# Editing a nanobody against inducible T-cell costimulator

The target, inducible T-cell costimulator: TGEIQGSANYEMFIFHNGGVQILCKYPDIVQQFKMQLLKGGQILCDLTKTKGSGNTVSIKSLKFCHSQLSNNSVSFFLYNLDHSHANYYFCNLSIFDPPPFKVTLTGGYLHIYESQLAAQGTENLYFQ

The starting nanobody: EVQLVESGGGLVQAGGSLRLSCVASGIVYLSPFMAWYRQPPGNERDWVATINNDETYYADSVKGRFTVSRDNAKNTLYLQMNSLEPEDTATYYCWDGRVKIWGQGTLVTVSS

Predicted complex (target, then binder):
Amino acid sequence: TGEIQGSANYEMFIFHNGGVQILCKYPDIVQQFKMQLLKGGQILCDLTKTKGSGNTVSIKSLKFCHSQLSNNSVSFFLYNLDHSHANYYFCNLSIFDPPPFKVTLTGGYLHIYESQLAAQGTENLYFQ
Amino acid sequence: EVQLVESGGGLVQAGGSLRLSCVASGIVYLSPFMAWYRQPPGNERDWVATINNDETYYADSVKGRFTVSRDNAKNTLYLQMNSLEPEDTATYYCWDGRVKIWGQGTLVTVSS
């Protein structure tokens, strides 16, 4: 059984020119896992980290999914913001290693304000 | 009392197959969140496979060779192990993520 955690006071959403970064944290000790980004109950994106023999590491995600793995988080990036992006988003973390297997869910509501929409009118190379 | 009992382990030659079973007792329904782990001699317990509702996930070292499945009518989780290698030698443990218990394990020895 997975745990459900609220993140009402957490910085899950980080606005940049042209988009928003959705930050899904995982504990430092986690070695093998799947992180899924859910919007309104539907899977938008994911990232799966597994390990093979020796020091090999495999990173996989859905095609056209924009994600980035960091030391203790997975970031998912949304571009071309509009009002339809305002919704609940959840980080569904499945931990395979270290044992035992467990699932946790954290989430928050993404508010889209006119100031964020106005700011994205300037295109930057790092969002293209 | 809820218990998990693994069976089906044994000695097998490399390239062979085994099917492990994990029978759950003391519950009405098999957990939707179950996993197989293995502990090679002298090593830590390693992840093998996970079943989460209808989704299955596998460690890279077993992908394509092992299949996790369940039979809800028999309250049994299975691990079908094909193309076994000596590196698969370990005690295999069943984990139930709902009641958060381990089985006692079943030993698999793969000879070269």
């Amino acid at each position: 059984t997975g745990e459900i955690q609220g993140s009402a006071n957490y910085e899950m959403f980080i606005f940049h020119n042209g988009g928003v970064q959705i930050l899904c944290k995982y504990p430092d000790i986690v070695q093998q896992f799947k992180m899924q980004l859910l919007k309104g109950g539907q899977i938008l994106c994911d990232l799966t980290k597994t390990k093979g023999s020796g020091n090999t590491v495999s990173i996989k995600s859905l095609k056209f999914c924009h994600s980035q793995l960091s030391n203790n988080s997975v970031s998912f990036f949304l571009y071309n913001l509009d009002h339809s992006h305002a919704n609940y988003y959840f980080c569904n973390l499945s931990i395979f290693d270290p044992p035992p297997f467990k699932v946790t869910l954290t989430g928050g509501y993404l508010h889209i304000y006119e100031s964020q929409l106005a700011a994205q009118g300037t295109e930057n190379l790092y969002f293209q | 009392e809820v218990q998990l009992v693994e069976s089906g382990g044994g000695l097998v030659q490399a390239g062979g197959s085994l099917r492990l079973s994990c029978v759950a007792s003391g519950i009405v329904y098999l957990s939707p969140f179950m996993a197989w782990y293995r502990q090679p001699p002298g090593n830590e317990r390693d992840w093998v496979a996970t079943i989460n509702n209808d989704e299955t996930y596998y460690a890279d070292s077993v992908k394509g060779r092992f299949t996790v499945s369940r039979d809800n009518a028999k309250n049994t989780l299975y691990l079908q192990m094909n193309s076994l290698e000596p590196e698969d030698t370990a005690t295999y443990y069943c984990w139930d993520g709902r009641v958060k218990i381990w089985g006692q394990g079943t030993l698999v020895t793969v000879s070269s």

Residues are numbered sequentially along each chain, without an antibody numbering scheme. All structures and outcomes here come from computation rather than measurement.

The site centres on the target's Phe96, on a strand, and the loop residues Pro99, Pro100 and Phe101. Binder Phe33, Tyr37, Thr50, Asn52 and Trp95 surround target Phe101, while binder Trp47, Thr50 and Tyr57 meet target Phe96. Binder Tyr37 and Trp102 cover the prolines, and binder Tyr37 and Trp95 hydrogen-bond to the target's backbone. Polar target residues, including Lys34, border this hydrophobic patch.

## Candidate 1: Phe33Thr and Tyr57Lys

The Phe33Thr, Tyr57Lys variant's affinity is estimated to be far lower than that of the starting design. Originally, binder Phe33 rests against target Thr1 and Phe101, and binder Tyr57 against target Lys34 and Phe96. The variant cannot be placed reliably, but losing two rings and bringing a positive charge near target Lys34 are plausible costs.

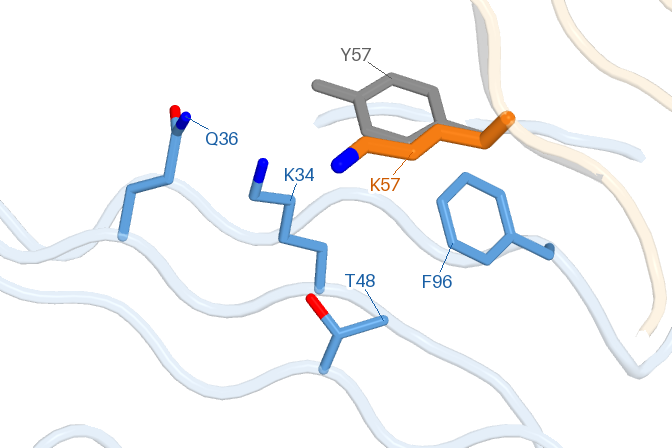
Tyr57Lys is overlaid on the earlier pose, with the old side chain gray, the new one orange, and target Lys34, Gln36, Thr48 and Phe96 blue. Here and below, any dashes link polar atoms that lie close in one sampled model; the text counts only contacts that most of the models share.

## Candidate 2: Asn52Tyr and Tyr57Trp

Per the model, Asn52Tyr with Tyr57Trp probably impairs recognition severely. Binder Asn52 and Tyr57 already touch target Phe101 and Phe96, respectively, so larger rings may crowd the patch. No trustworthy complex emerges to confirm this.

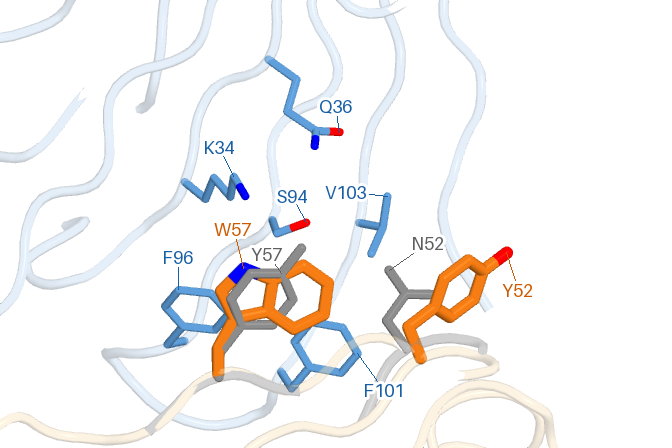
Asn52Tyr and Tyr57Trp are overlaid on the earlier pose near target Lys34, Phe96 and Phe101.

## Candidate 3: Thr50Tyr and Trp95Tyr

Introduce Thr50Tyr and Trp95Tyr, and predicted binding declines steeply. Binder Thr50 fits against both target phenylalanines, while binder Trp95 lies on target Pro100 and Phe101 and hydrogen-bonds to the latter's backbone. The new arrangement is uncertain. Tyrosine may be too large for the first position, a poor substitute for the indole at the second, or both.

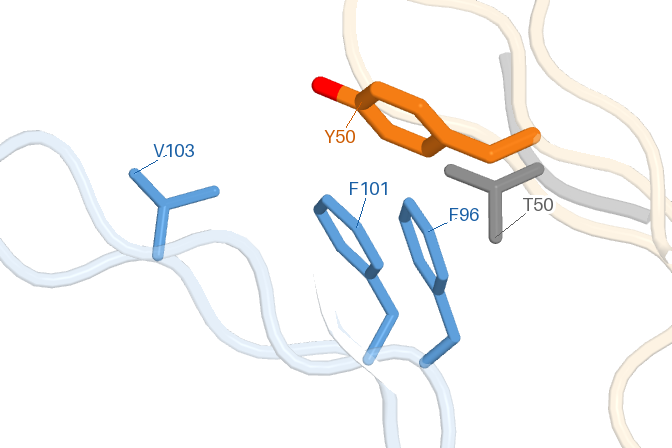
Thr50Tyr is shown with target Phe96, Phe101 and Val103.

## Candidate 4: Asn52Asp and Arg98Ser

Asn52Asp with Arg98Ser is a probable improvement in modelled binding. Binder residue 52 gives up its contact with target Phe101 and just grazes target Ser94. Binder Ser98 brushes target Thr1, where the arginine has no lasting partner.

Elsewhere, binder Trp47 gains contact with target Thr50, binder Asp60 hydrogen-bonds to target Ser58, and binder Lys63 no longer sits close to target Lys60. A less positive binder may suit this lysine-bordered site, though neither edit is tested alone. Both are carried forward.

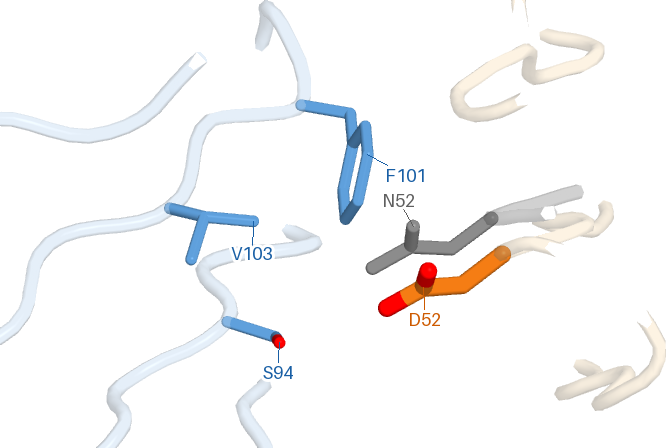
Asn52Asp is shown with target Ser94, Phe101 and Val103.

## Candidate 5: Trp95Arg and Ser98Leu

Trp95Arg and Ser98Leu are expected to leave the nanobody binding much less tightly than the best design so far. Binder Ser98 has little contact to lose, whereas binder Trp95 holds target Pro100 and Phe101. A flexible, charged arginine probably replaces that broad ring poorly, but the variant has no dependable placement to inspect.

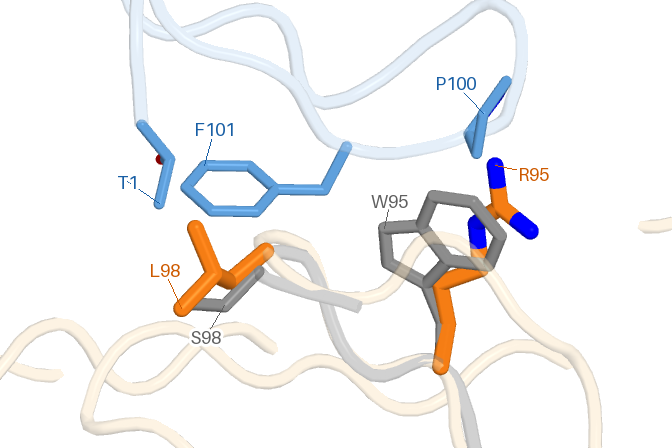
Trp95Arg and Ser98Leu are overlaid on the earlier pose beside target Thr1, Pro100 and Phe101.

## Candidate 6: Pro32Arg, Phe33Tyr and Gly97Thr

With Pro32Arg, Phe33Tyr and Gly97Thr, affinity is estimated to be higher than that of the best design so far. Binder Tyr33 keeps the ring contact with target Phe101 and also reaches target Val103. Binder Thr97 settles against target Phe101, whereas the glycine only skims target Thr1. Binder residue 32 has no stable contact in either form. Fuller coverage of the hydrophobic patch may explain the gain, and all three edits are kept.

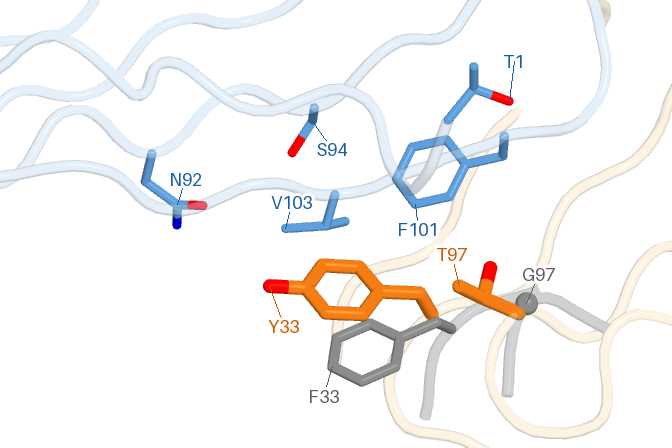
Phe33Tyr and Gly97Thr are shown with target Thr1, Phe101 and Val103.

## Candidate 7: Thr50Tyr and Thr97Met

Per the model, Thr50Tyr with Thr97Met probably weakens recognition greatly. Both binder threonines touch target Phe101, and the one at 50 also meets target Phe96. Their replacements yield no convincing bound arrangement, perhaps because these spaces accommodate only short side chains.

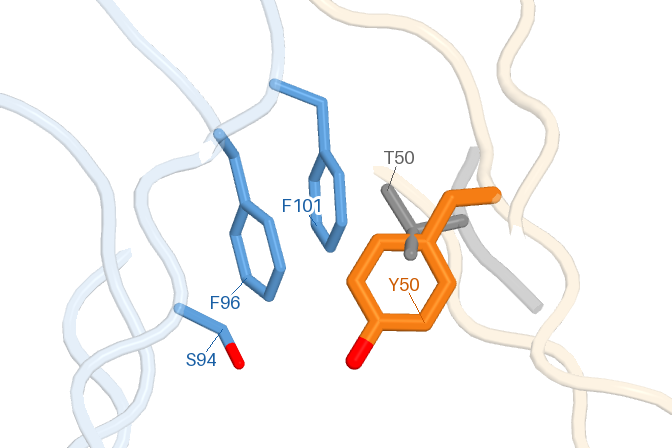
Thr50Tyr is shown with target Ser94, Phe96 and Phe101.

## Candidate 8: Val28Thr and Val99Tyr

Here Val28Thr and Val99Tyr are examined, and they enhance predicted binding. Neither binder position holds a steady contact before or after. A salt bridge from binder Asp52 to target Lys34, present in the best design so far, is lost. The contacts do not explain the gain. Both edits are carried forward.

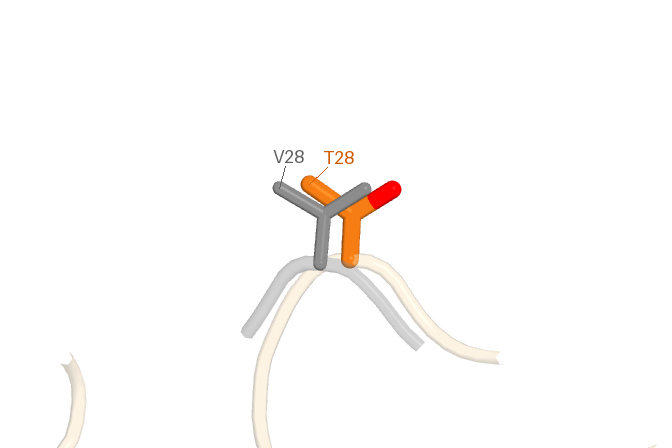
Val28Thr is shown with no target residue near enough to draw.

## Candidate 9: Thr50Phe, Tyr57Phe and Trp95Leu

Introduce Thr50Phe, Tyr57Phe and Trp95Leu, and the result is a large decline in computed binding. Binder Tyr57 by now hydrogen-bonds to target Lys34, which a phenylalanine side chain cannot do. The other edits add bulk beside the target's phenylalanines and remove the indole from its loop. Any of these could matter, since the variant's position is unresolved.

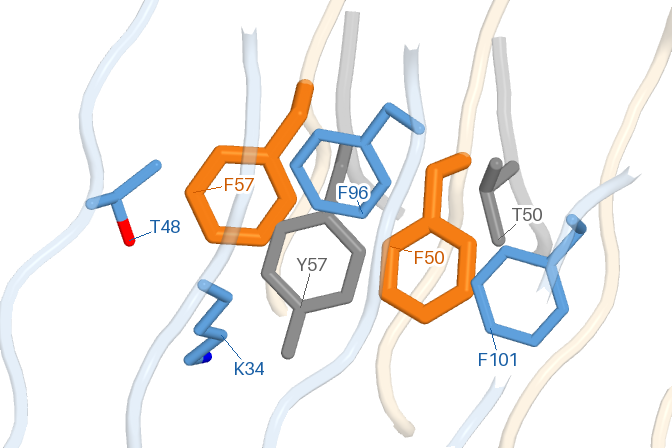
Thr50Phe and Tyr57Phe are shown with target Lys34, Phe96 and Phe101.

## Candidate 10: Tyr33Asp and Thr50Ile

For Tyr33Asp with Thr50Ile, the prediction is a major impairment. Yet binder Asp33 still touches target Phe101 and Val103, and binder Ile50 still meets both phenylalanines. Binder Ala35 even gains contact with target Phe101, and binder Asp52 forms a salt bridge to target Lys34 and a hydrogen bond to target Ser94, although binder Asp60 loses its bond to target Ser58.

These contacts alone do not explain the drop. One possible cost is stripping water from a charged aspartate to set it against hydrophobic side chains.

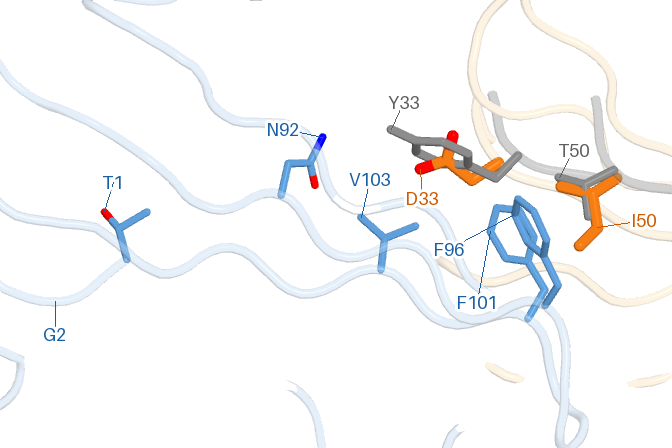
Tyr33Asp and Thr50Ile are shown with target Phe96, Phe101 and Val103.

## Candidate 11: Tyr33Trp and Thr50Arg

Tyr33Trp and Thr50Arg are predicted to leave the nanobody binding far less tightly. Binder Tyr33 and Thr50 both adjoin target Phe101, and both grow larger, with arginine also bringing charge to the hydrophobic centre. Crowding and buried charge are reasonable suspects, though no reliable complex is obtained.

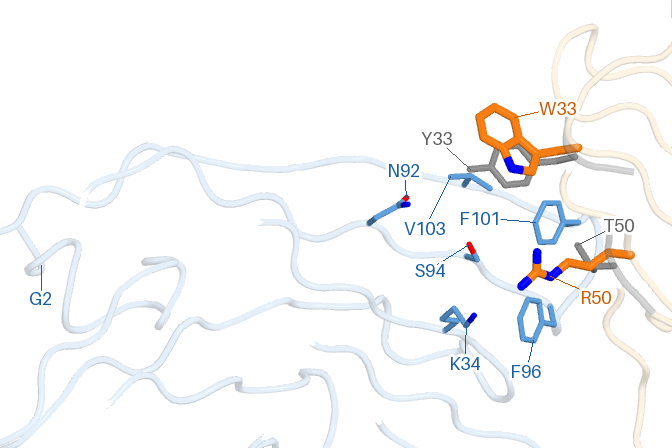
Tyr33Trp and Thr50Arg are shown with target Lys34, Phe96, Phe101 and Val103.

## Candidate 12: Arg32Tyr and Thr97Tyr

The Arg32Tyr, Thr97Tyr variant's affinity is estimated to be far below that of the best design so far. Binder Arg32 has no regular partner on the target, while binder Thr97 lies against target Phe101. The new contacts cannot be established, but tyrosine at 97, like methionine earlier, may be too bulky.

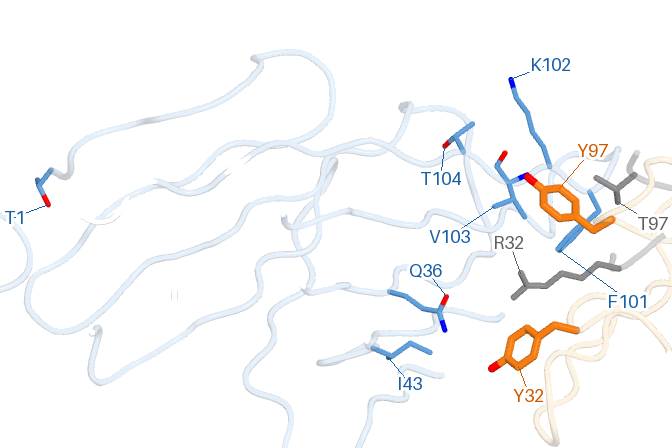
Arg32Tyr and Thr97Tyr are shown with target Phe101, Lys102 and Val103.

## Candidate 13: Ala35Pro, Tyr58Pro and Thr97Ser

Per the model, Ala35Pro, Tyr58Pro and Thr97Ser together probably impair recognition. Binder Pro35 engages target Phe101 more than alanine does, but binder Ser97 nearly loses that ring, and binder Tyr37 loses target Pro100. Binder residue 58 only grazes target Thr50 in either form. Threonine's missing methyl group may matter, or the prolines may distort the binder's backbone.

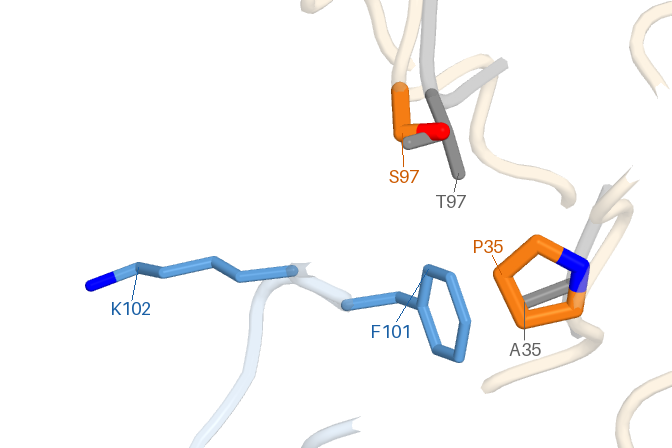
Ala35Pro and Thr97Ser are shown with target Phe101 and Lys102.

## Candidate 14: Asn53Gly and Tyr57Asn

Here the edits are Asn53Gly and Tyr57Asn, and modelled binding is enhanced. Binder Asn57 keeps the hydrogen bond to target Lys34 and the contact with target Phe96, while no longer lying along the lysine. A ring therefore seems unnecessary here. Binder residue 53 makes no persistent contact before or after.

Around target Phe101, binder Ala35 gains contact and binder Thr97 trades packing for a hydrogen bond to its backbone. Binder Asp60 loses its bond to target Ser58. The pair may let the nanobody seat differently, and both edits are kept.

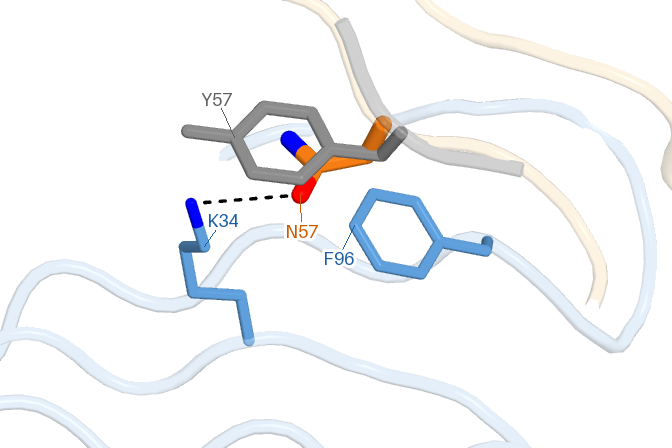
Tyr57Asn is shown with target Lys34 and Phe96.

## Candidate 15: Ala35Ile and Thr97Asn

Introduce Ala35Ile and Thr97Asn, and predicted binding declines. Both new side chains touch target Phe101, but binder residue 97 loses its hydrogen bond, and binder Trp95 loses both its packing and its bond to that residue. The larger side chains may displace the tryptophan. Binder Glu55 also approaches the like-charged target Asp46, although a similar pairing of binder Lys63 with target Lys60, which has returned, disappears.

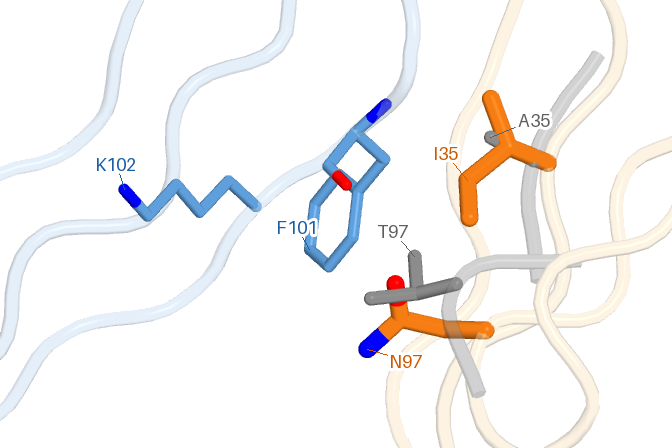
Ala35Ile and Thr97Asn are shown with target Phe101 and Lys102.

## Candidate 16: Tyr33Arg, Thr50Lys and Thr97Ser

Tyr33Arg, Thr50Lys and Thr97Ser amount to a severe impairment of computed binding. All three original binder residues engage target Phe101, and the variant finds no credible placement. Two long, positive side chains probably suit this hydrophobic patch poorly.

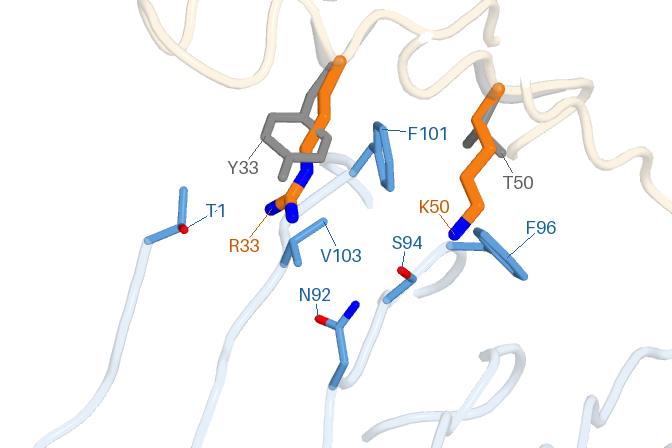
Tyr33Arg and Thr50Lys are overlaid on the earlier pose near target Phe96, Phe101 and Val103.

## The resulting design

Candidate 14 is the best overall: EVQLVESGGGLVQAGGSLRLSCVASGITYLSRYMAWYRQPPGNERDWVATIDGDETNYADSVKGRFTVSRDNAKNTLYLQMNSLEPEDTATYYCWDTSYKIWGQGTLVTVSS

It carries Val28Thr, Pro32Arg, Phe33Tyr, Asn52Asp, Asn53Gly, Tyr57Asn, Gly97Thr, Arg98Ser and Val99Tyr. It is predicted to bind far better than the start, through a confidently modelled interface.

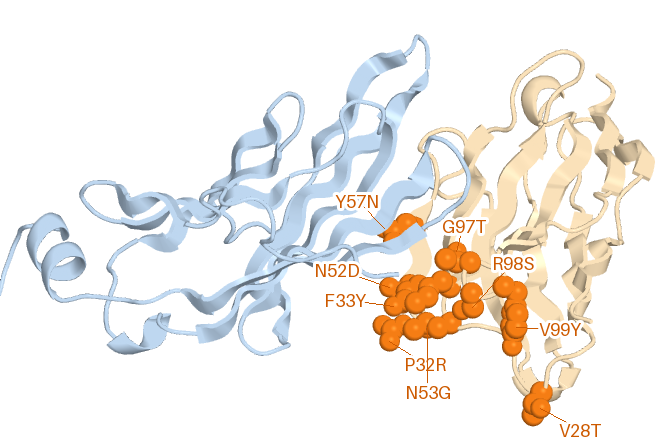
The whole complex shows the target in pale blue, the binder in pale orange and the changed side chains as orange spheres.

## What this target wants

The predictions favor an aromatic enclosure around target Phe96, Pro99, Pro100 and Phe101. On the binder, this means Tyr33 and Trp95, supported by the unedited framework residues Tyr37, Trp47 and Trp102. Compact side chains complete the fit at binder Ala35, Thr50 and Thr97. At the polar edge, binder Asn57 hydrogen-bonds to target Lys34, and binder Asp60 to target Thr50.

The predictions disfavor replacing binder Trp95, enlarging binder residues 35, 50 or 97, and placing charge at 33 or 50. Every candidate that replaces binder Thr50 fares much worse. Because edits always arrive in groups, these preferences for individual positions remain inferences.